# Variants of a nanobody against a ribbon-helix-helix protein

The target is a bacterial ribbon-helix-helix domain-containing protein.

Target sequence: MFQNPEKARFHKRSVSLHGHKTSVSLEKAFWDVLEESSQAQGISLSQLIKDVDEDRQGNLSSALRLYALAYVQK

Starting nanobody, numbered sequentially along the chain: QVQLVETGGGLVQPGGSLRLSCTASGYTFSWDAMNWVRQAPGKGLEWLSGIYYDGLRAYYVDSVKGRFTISRDNAKNTLYLQMNSLQPDDTAVYFCARAAWIGGTRWRVYWGQGTQVTVSS

All structures and binding effects described here are computed, not measured.

## Glutamate in place of Ala100

The binder's Ala100, in CDR3, only grazes target Ala70. The change is predicted to help binding, and this mutant becomes the current lead. Glutamate makes equally little contact, but the binder's neighbouring Trp101 gains a hydrogen bond to target Tyr67, suggesting an indirect effect on the loop.

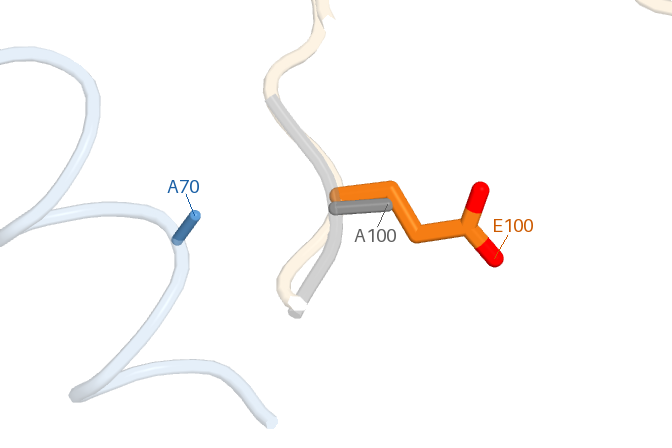
Glutamate (orange) in place of Ala100 (gray), with target Ala70 (blue). Here and below, any dashes link polar atoms that lie close in one sampled model; the text follows the consensus of the predictions, so the two can differ.

## Leucine in place of Thr105

In CDR3, Thr105 rests against target Leu48 and Asp51, hydrogen-bonding to the latter. Introducing leucine lowers the predicted affinity, so threonine stays. Leucine lies against target Gln41 and Ile43 instead, while binder Gly104 loses its backbone hydrogen bond to target Tyr67. The threonine hydroxyl probably helps anchor the loop.

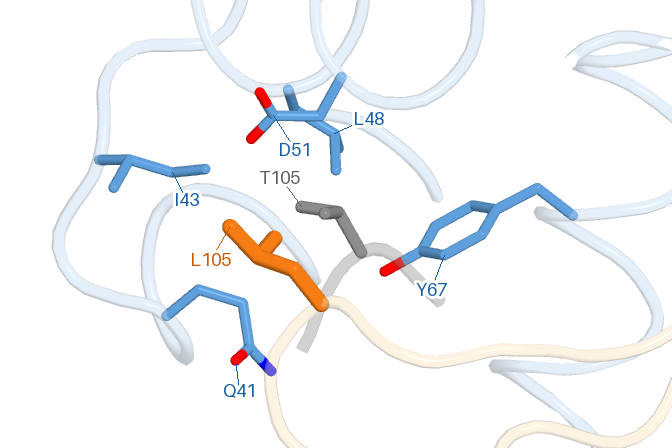
Leucine in place of Thr105, with target Gln41, Ile43, Leu48, Asp51 and Tyr67.

## Leucine in place of Tyr52, tryptophan in place of Tyr59

In CDR2, Tyr52 touches target Leu69 and Val72, and Tyr59 touches target Ala29 and Phe30. The binder bearing both edits is predicted to engage the target more tightly and becomes the current lead. Leucine meets target Gln73, and tryptophan meets target Phe2 and Phe30. The broader ring may suit these aromatic partners, but neither edit can be credited alone.

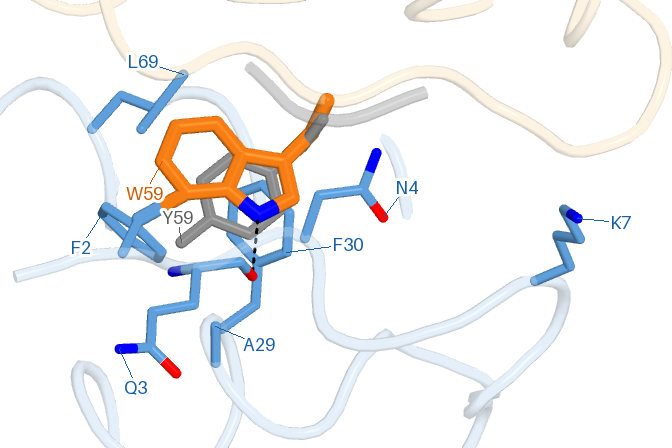
Tryptophan in place of Tyr59, with target residues including Phe2, Ala29, Phe30 and Leu69.

## Valine in place of Tyr53

Tyr53 of CDR2 lies against target Gln73 and shares a backbone hydrogen bond with it. The prediction for valine is essentially no change from the current lead, which is retained. Both interactions persist, so they apparently need no aromatic ring.

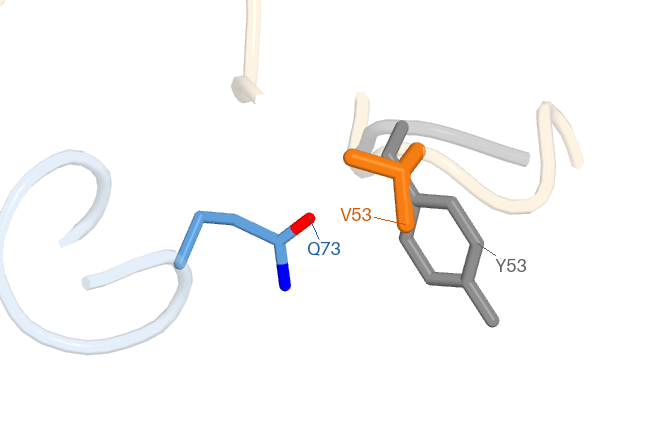
Valine in place of Tyr53, with target Gln73.

## Lysine in place of Ala99

Ala99 of CDR3 sits against Leu66 on a target helix. The lysine mutant is predicted to bind far worse and is set aside. It cannot be placed reliably on the target, so its contacts are unknown. A long, charged side chain probably fits poorly in this hydrophobic spot.

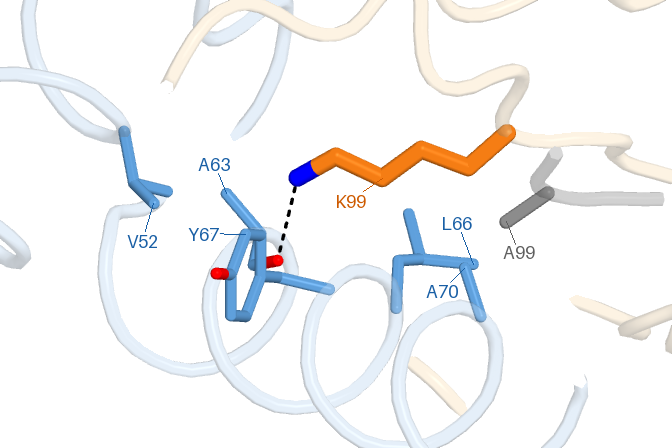
Lysine in place of Ala99, with target Val52, Ala63, Leu66, Tyr67 and Ala70.

## Glutamate in place of Arg57, leucine in place of Trp101

Arg57 of CDR2 brushes target Met1. Trp101 of CDR3 covers target Tyr67, Ala70, Tyr71 and Lys74, with a hydrogen bond to Tyr67. Together the edits hurt predicted binding, and neither is kept. Glutamate finds no stable partner. Leucine touches the same residues as tryptophan, but both it and binder Gly104 lack a hydrogen bond to target Tyr67. The smaller side chain may be responsible, although the charge reversal could also matter.

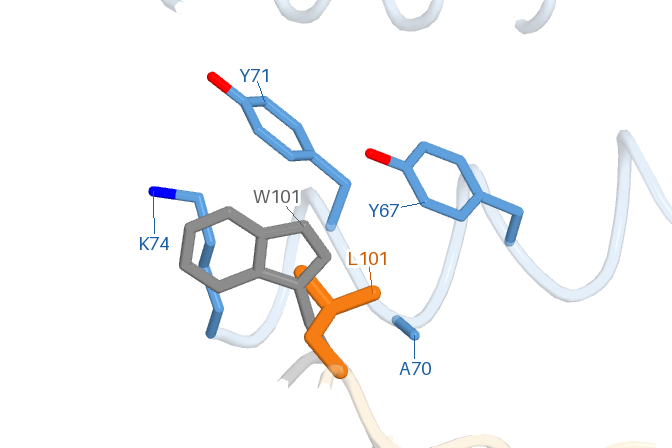
Leucine in place of Trp101, with target Tyr67, Ala70, Tyr71 and Lys74.

## Glutamine in place of Trp59, phenylalanine in place of Trp101

Binder Trp59 touches target Phe2 and Phe30, while binder Trp101 spans the target patch from Tyr67 to Lys74. Introducing both edits keeps the predicted affinity about level, and the current lead stands. Both replacements preserve the packing, though the ring's hydrogen bond to target Tyr67 disappears. That bond may be dispensable, or offset by a new contact between binder Arg57 and target Phe2.

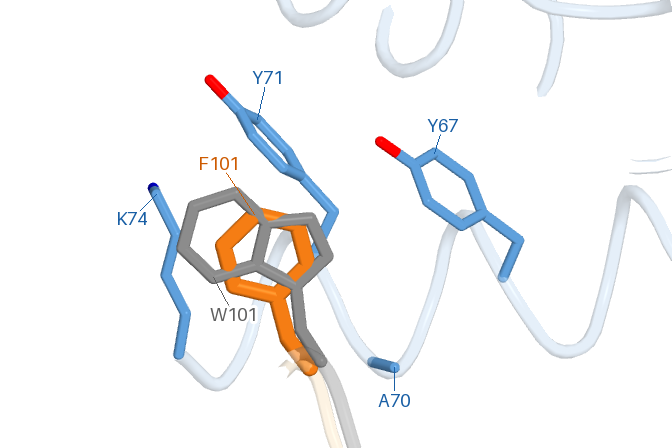
Phenylalanine in place of Trp101, with target Tyr67, Ala70, Tyr71 and Lys74.

## Glutamate in place of Gly50

Gly50 of CDR2 is just within reach of target Leu69. The binder bearing glutamate is predicted to engage far less tightly than the current lead, so glycine stays. No dependable model of the complex emerges. There may be no room for a charged side chain beside that leucine.

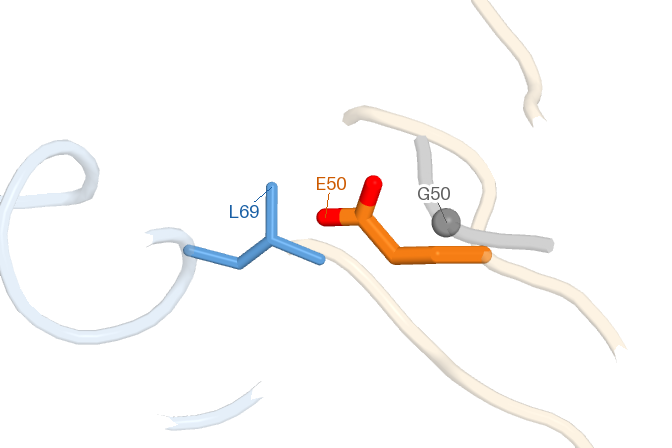
Glutamate in place of Gly50, with target Leu69.

## Methionine in place of Trp107

Trp107 of CDR3 contacts target Val52, Arg56, Ala63 and Tyr67. Methionine is a predicted improvement, and this mutant becomes the current lead. It gives up target Val52 and Arg56 and settles against Ala63, Leu66 and Tyr67. A flexible hydrophobic chain plausibly follows this helix face better than a rigid indole does.

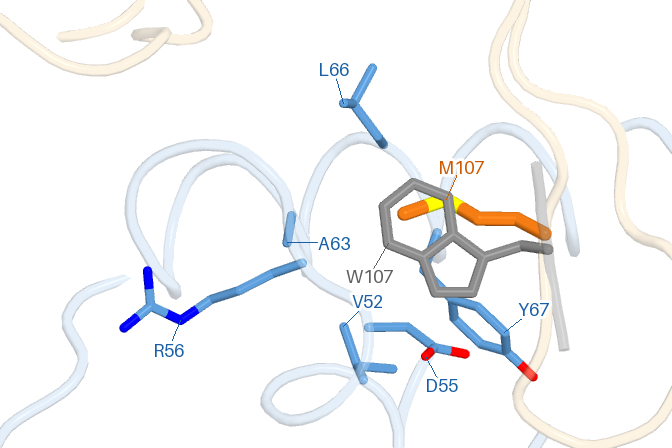
Methionine in place of Trp107, with target residues including Val52, Arg56, Ala63, Leu66 and Tyr67.

## Lysine in place of Arg106

Arg106 of CDR3 forms a salt bridge with target Asp55. The lysine mutant is expected to bind about the same, and arginine is retained. The bridge survives, suggesting that the positive charge matters more than the group carrying it.

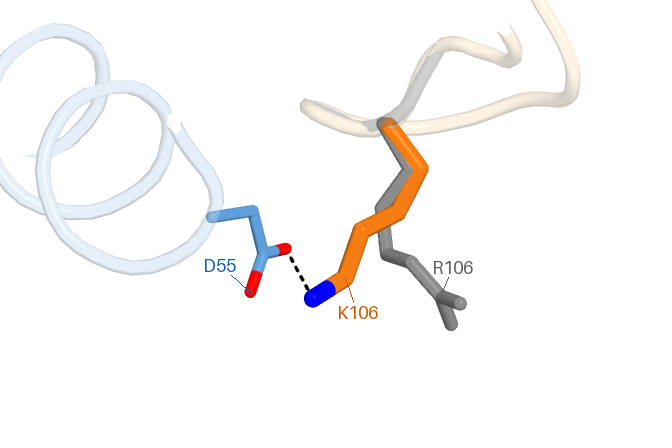
Lysine in place of Arg106, with target Asp55.

## Leucine in place of Ala33

Ala33 of CDR1 touches target Gln73. The change badly hurts predicted binding and is dropped. Leucine contacts target Leu69 and Gln73, adding a backbone hydrogen bond to the latter, but binder Leu52 and Tyr53 lose their hold on that glutamine. The extra bulk seems to displace CDR2.

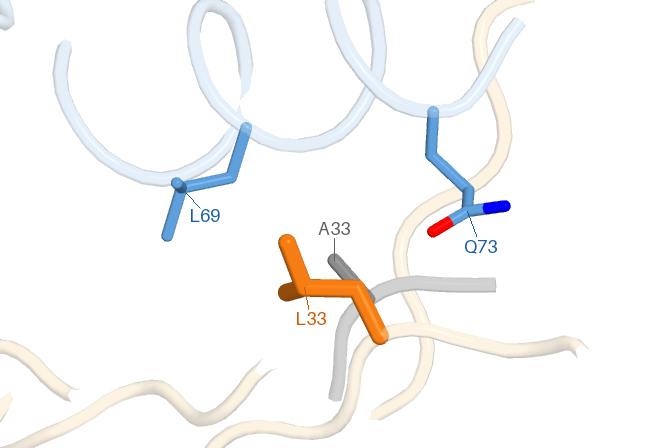
Leucine in place of Ala33, with target Leu69 and Gln73.

## Proline in place of Asn35, tyrosine in place of Leu52

Asn35 of CDR1 meets target Leu66, and Leu52 of CDR2 meets target Gln73. Introducing the pair sharply lowers the predicted affinity, so the current lead stands. Proline shifts to target Leu69 and tyrosine to target Met1, while binder Tyr53 loses its backbone hydrogen bond. Proline may distort the binder's backbone, but the two effects cannot be separated.

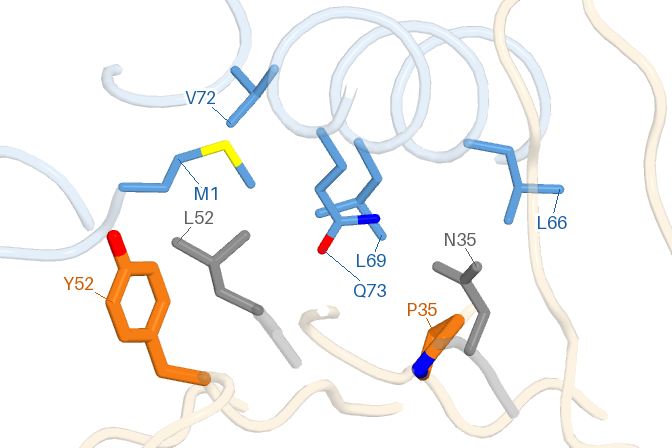
Proline in place of Asn35 and tyrosine in place of Leu52, with target Met1, Leu66, Leu69, Val72 and Gln73.

## Tryptophan in place of Ile51

Ile51 of CDR2 makes only glancing contact with target Leu69. The binder bearing tryptophan is modelled as engaging far less tightly and is not kept. The new residue gains a backbone hydrogen bond to target Gln73, but binder Tyr53 loses its own, and binder Ala33 and Leu52 part from that glutamine. The large ring probably forces the loop to rearrange.

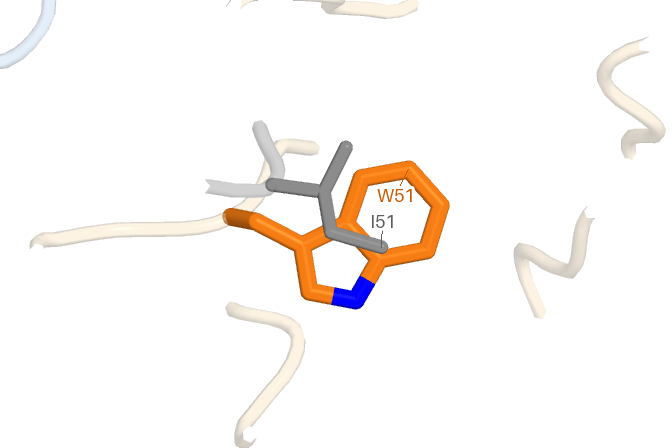
Tryptophan in place of Ile51, with no target residue near enough to draw.

## Glutamine in place of Trp31

Trp31 of CDR1 scarcely reaches target Gln73. The computed result is about level with the current lead, which stays. Glutamine is just as peripheral, which likely explains the tolerance.

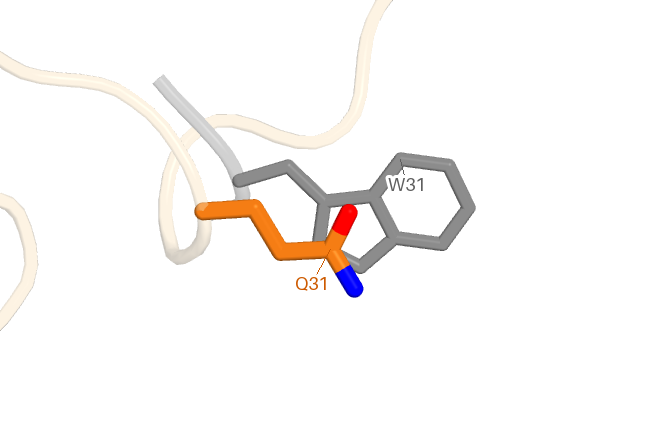
Glutamine in place of Trp31, with no target residue close enough to show.

## Tyrosine in place of Ala33

In the current lead, Ala33 rests against target Gln73. The tyrosine mutant is predicted to bind far worse, so alanine remains. The ring reaches target Leu69, Val72 and Gln73, yet binder Leu52 and Tyr53 again lose their contacts with the glutamine. As with leucine, a larger residue appears to gain contacts at its neighbours' expense.

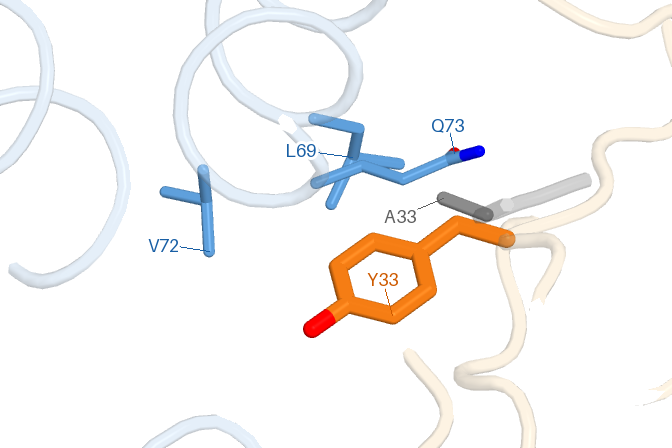
Tyrosine in place of Ala33, with target Leu69, Val72 and Gln73.

## Phenylalanine in place of Leu52, isoleucine in place of Arg106

Binder Leu52 touches target Gln73, and binder Arg106 pairs with target Asp55. The combined change greatly hurts predicted binding and is discarded. Phenylalanine contacts target Val72 and Gln73, whereas isoleucine only skims target Asp55 and Tyr67. The lost salt bridge is a plausible cause, though phenylalanine may contribute, since binder Trp59 also loses touch with target Ala29.

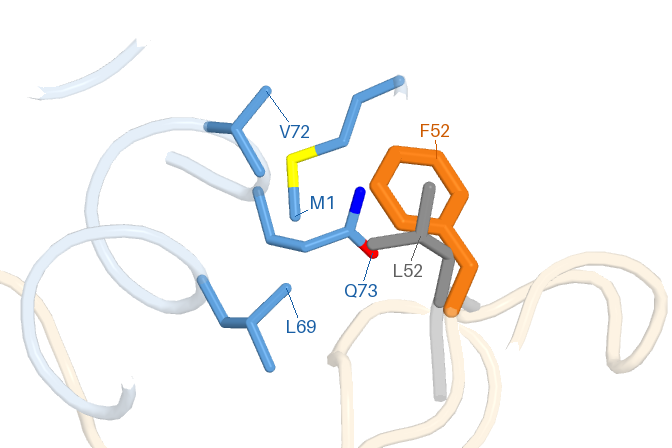
Phenylalanine in place of Leu52, with target Met1, Leu69, Val72 and Gln73.

## Asparagine in place of Ala99

The methyl group of binder Ala99 lies against target Leu66. Introducing asparagine lowers the predicted affinity, and alanine is kept. The contact persists, but a larger, polar amide is probably a poorer partner for leucine, consistent with the heavier penalty for lysine.

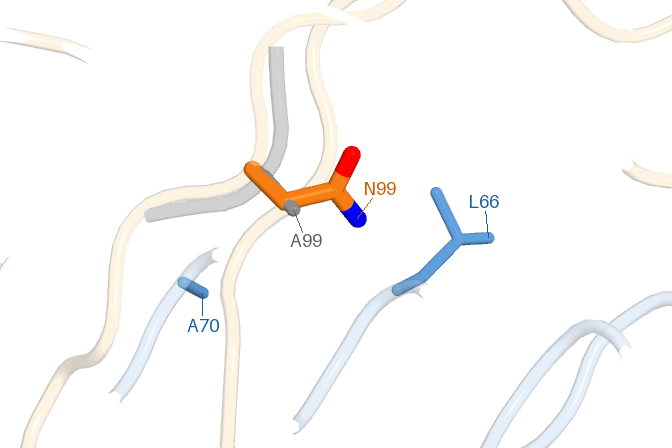
Asparagine in place of Ala99, with target Leu66 and Ala70.

## What the target wants from a binder

The best design carries Leu52, Trp59, Glu100 and Met107. Its interface is confidently modelled, and it is predicted to bind far better than the start.

Final sequence: QVQLVETGGGLVQPGGSLRLSCTASGYTFSWDAMNWVRQAPGKGLEWLSGILYDGLRAWYVDSVKGRFTISRDNAKNTLYLQMNSLQPDDTAVYFCARAEWIGGTRMRVYWGQGTQVTVSS

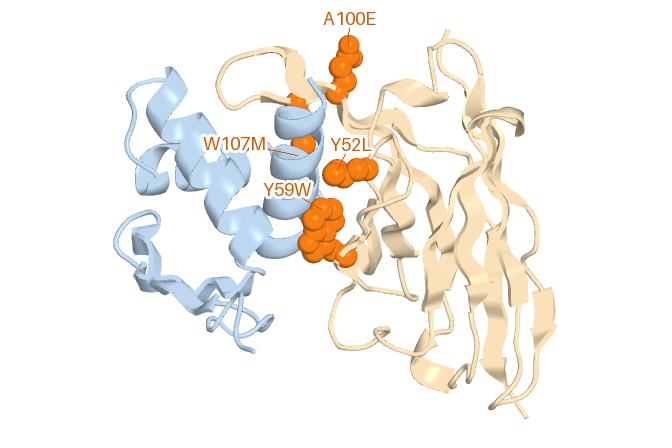
The final complex, with the target pale blue, the binder pale orange and side chains that differ from the start as orange spheres.

The predictions favor hydrophobic cover for the target helix bearing Leu66 and Tyr67, supplied by the binder's framework Trp47, a small Ala99, an aromatic residue at 101 and a flexible Met107. Binder Trp59 extends this cover to target Ala29 and Phe30. Among polar residues, they favor binder Thr105 against target Asp51, arginine or lysine at 106 against target Asp55, and glutamate at 100 despite its scant contact.

Binder positions 31 and 53 tolerate the replacements tried. The predictions disfavor added bulk at 33 and 51, larger polar or charged residues at 50 and 99, and possibly proline at 35. New contacts appear to be a poor trade when they cost CDR2 its hold on target Gln73.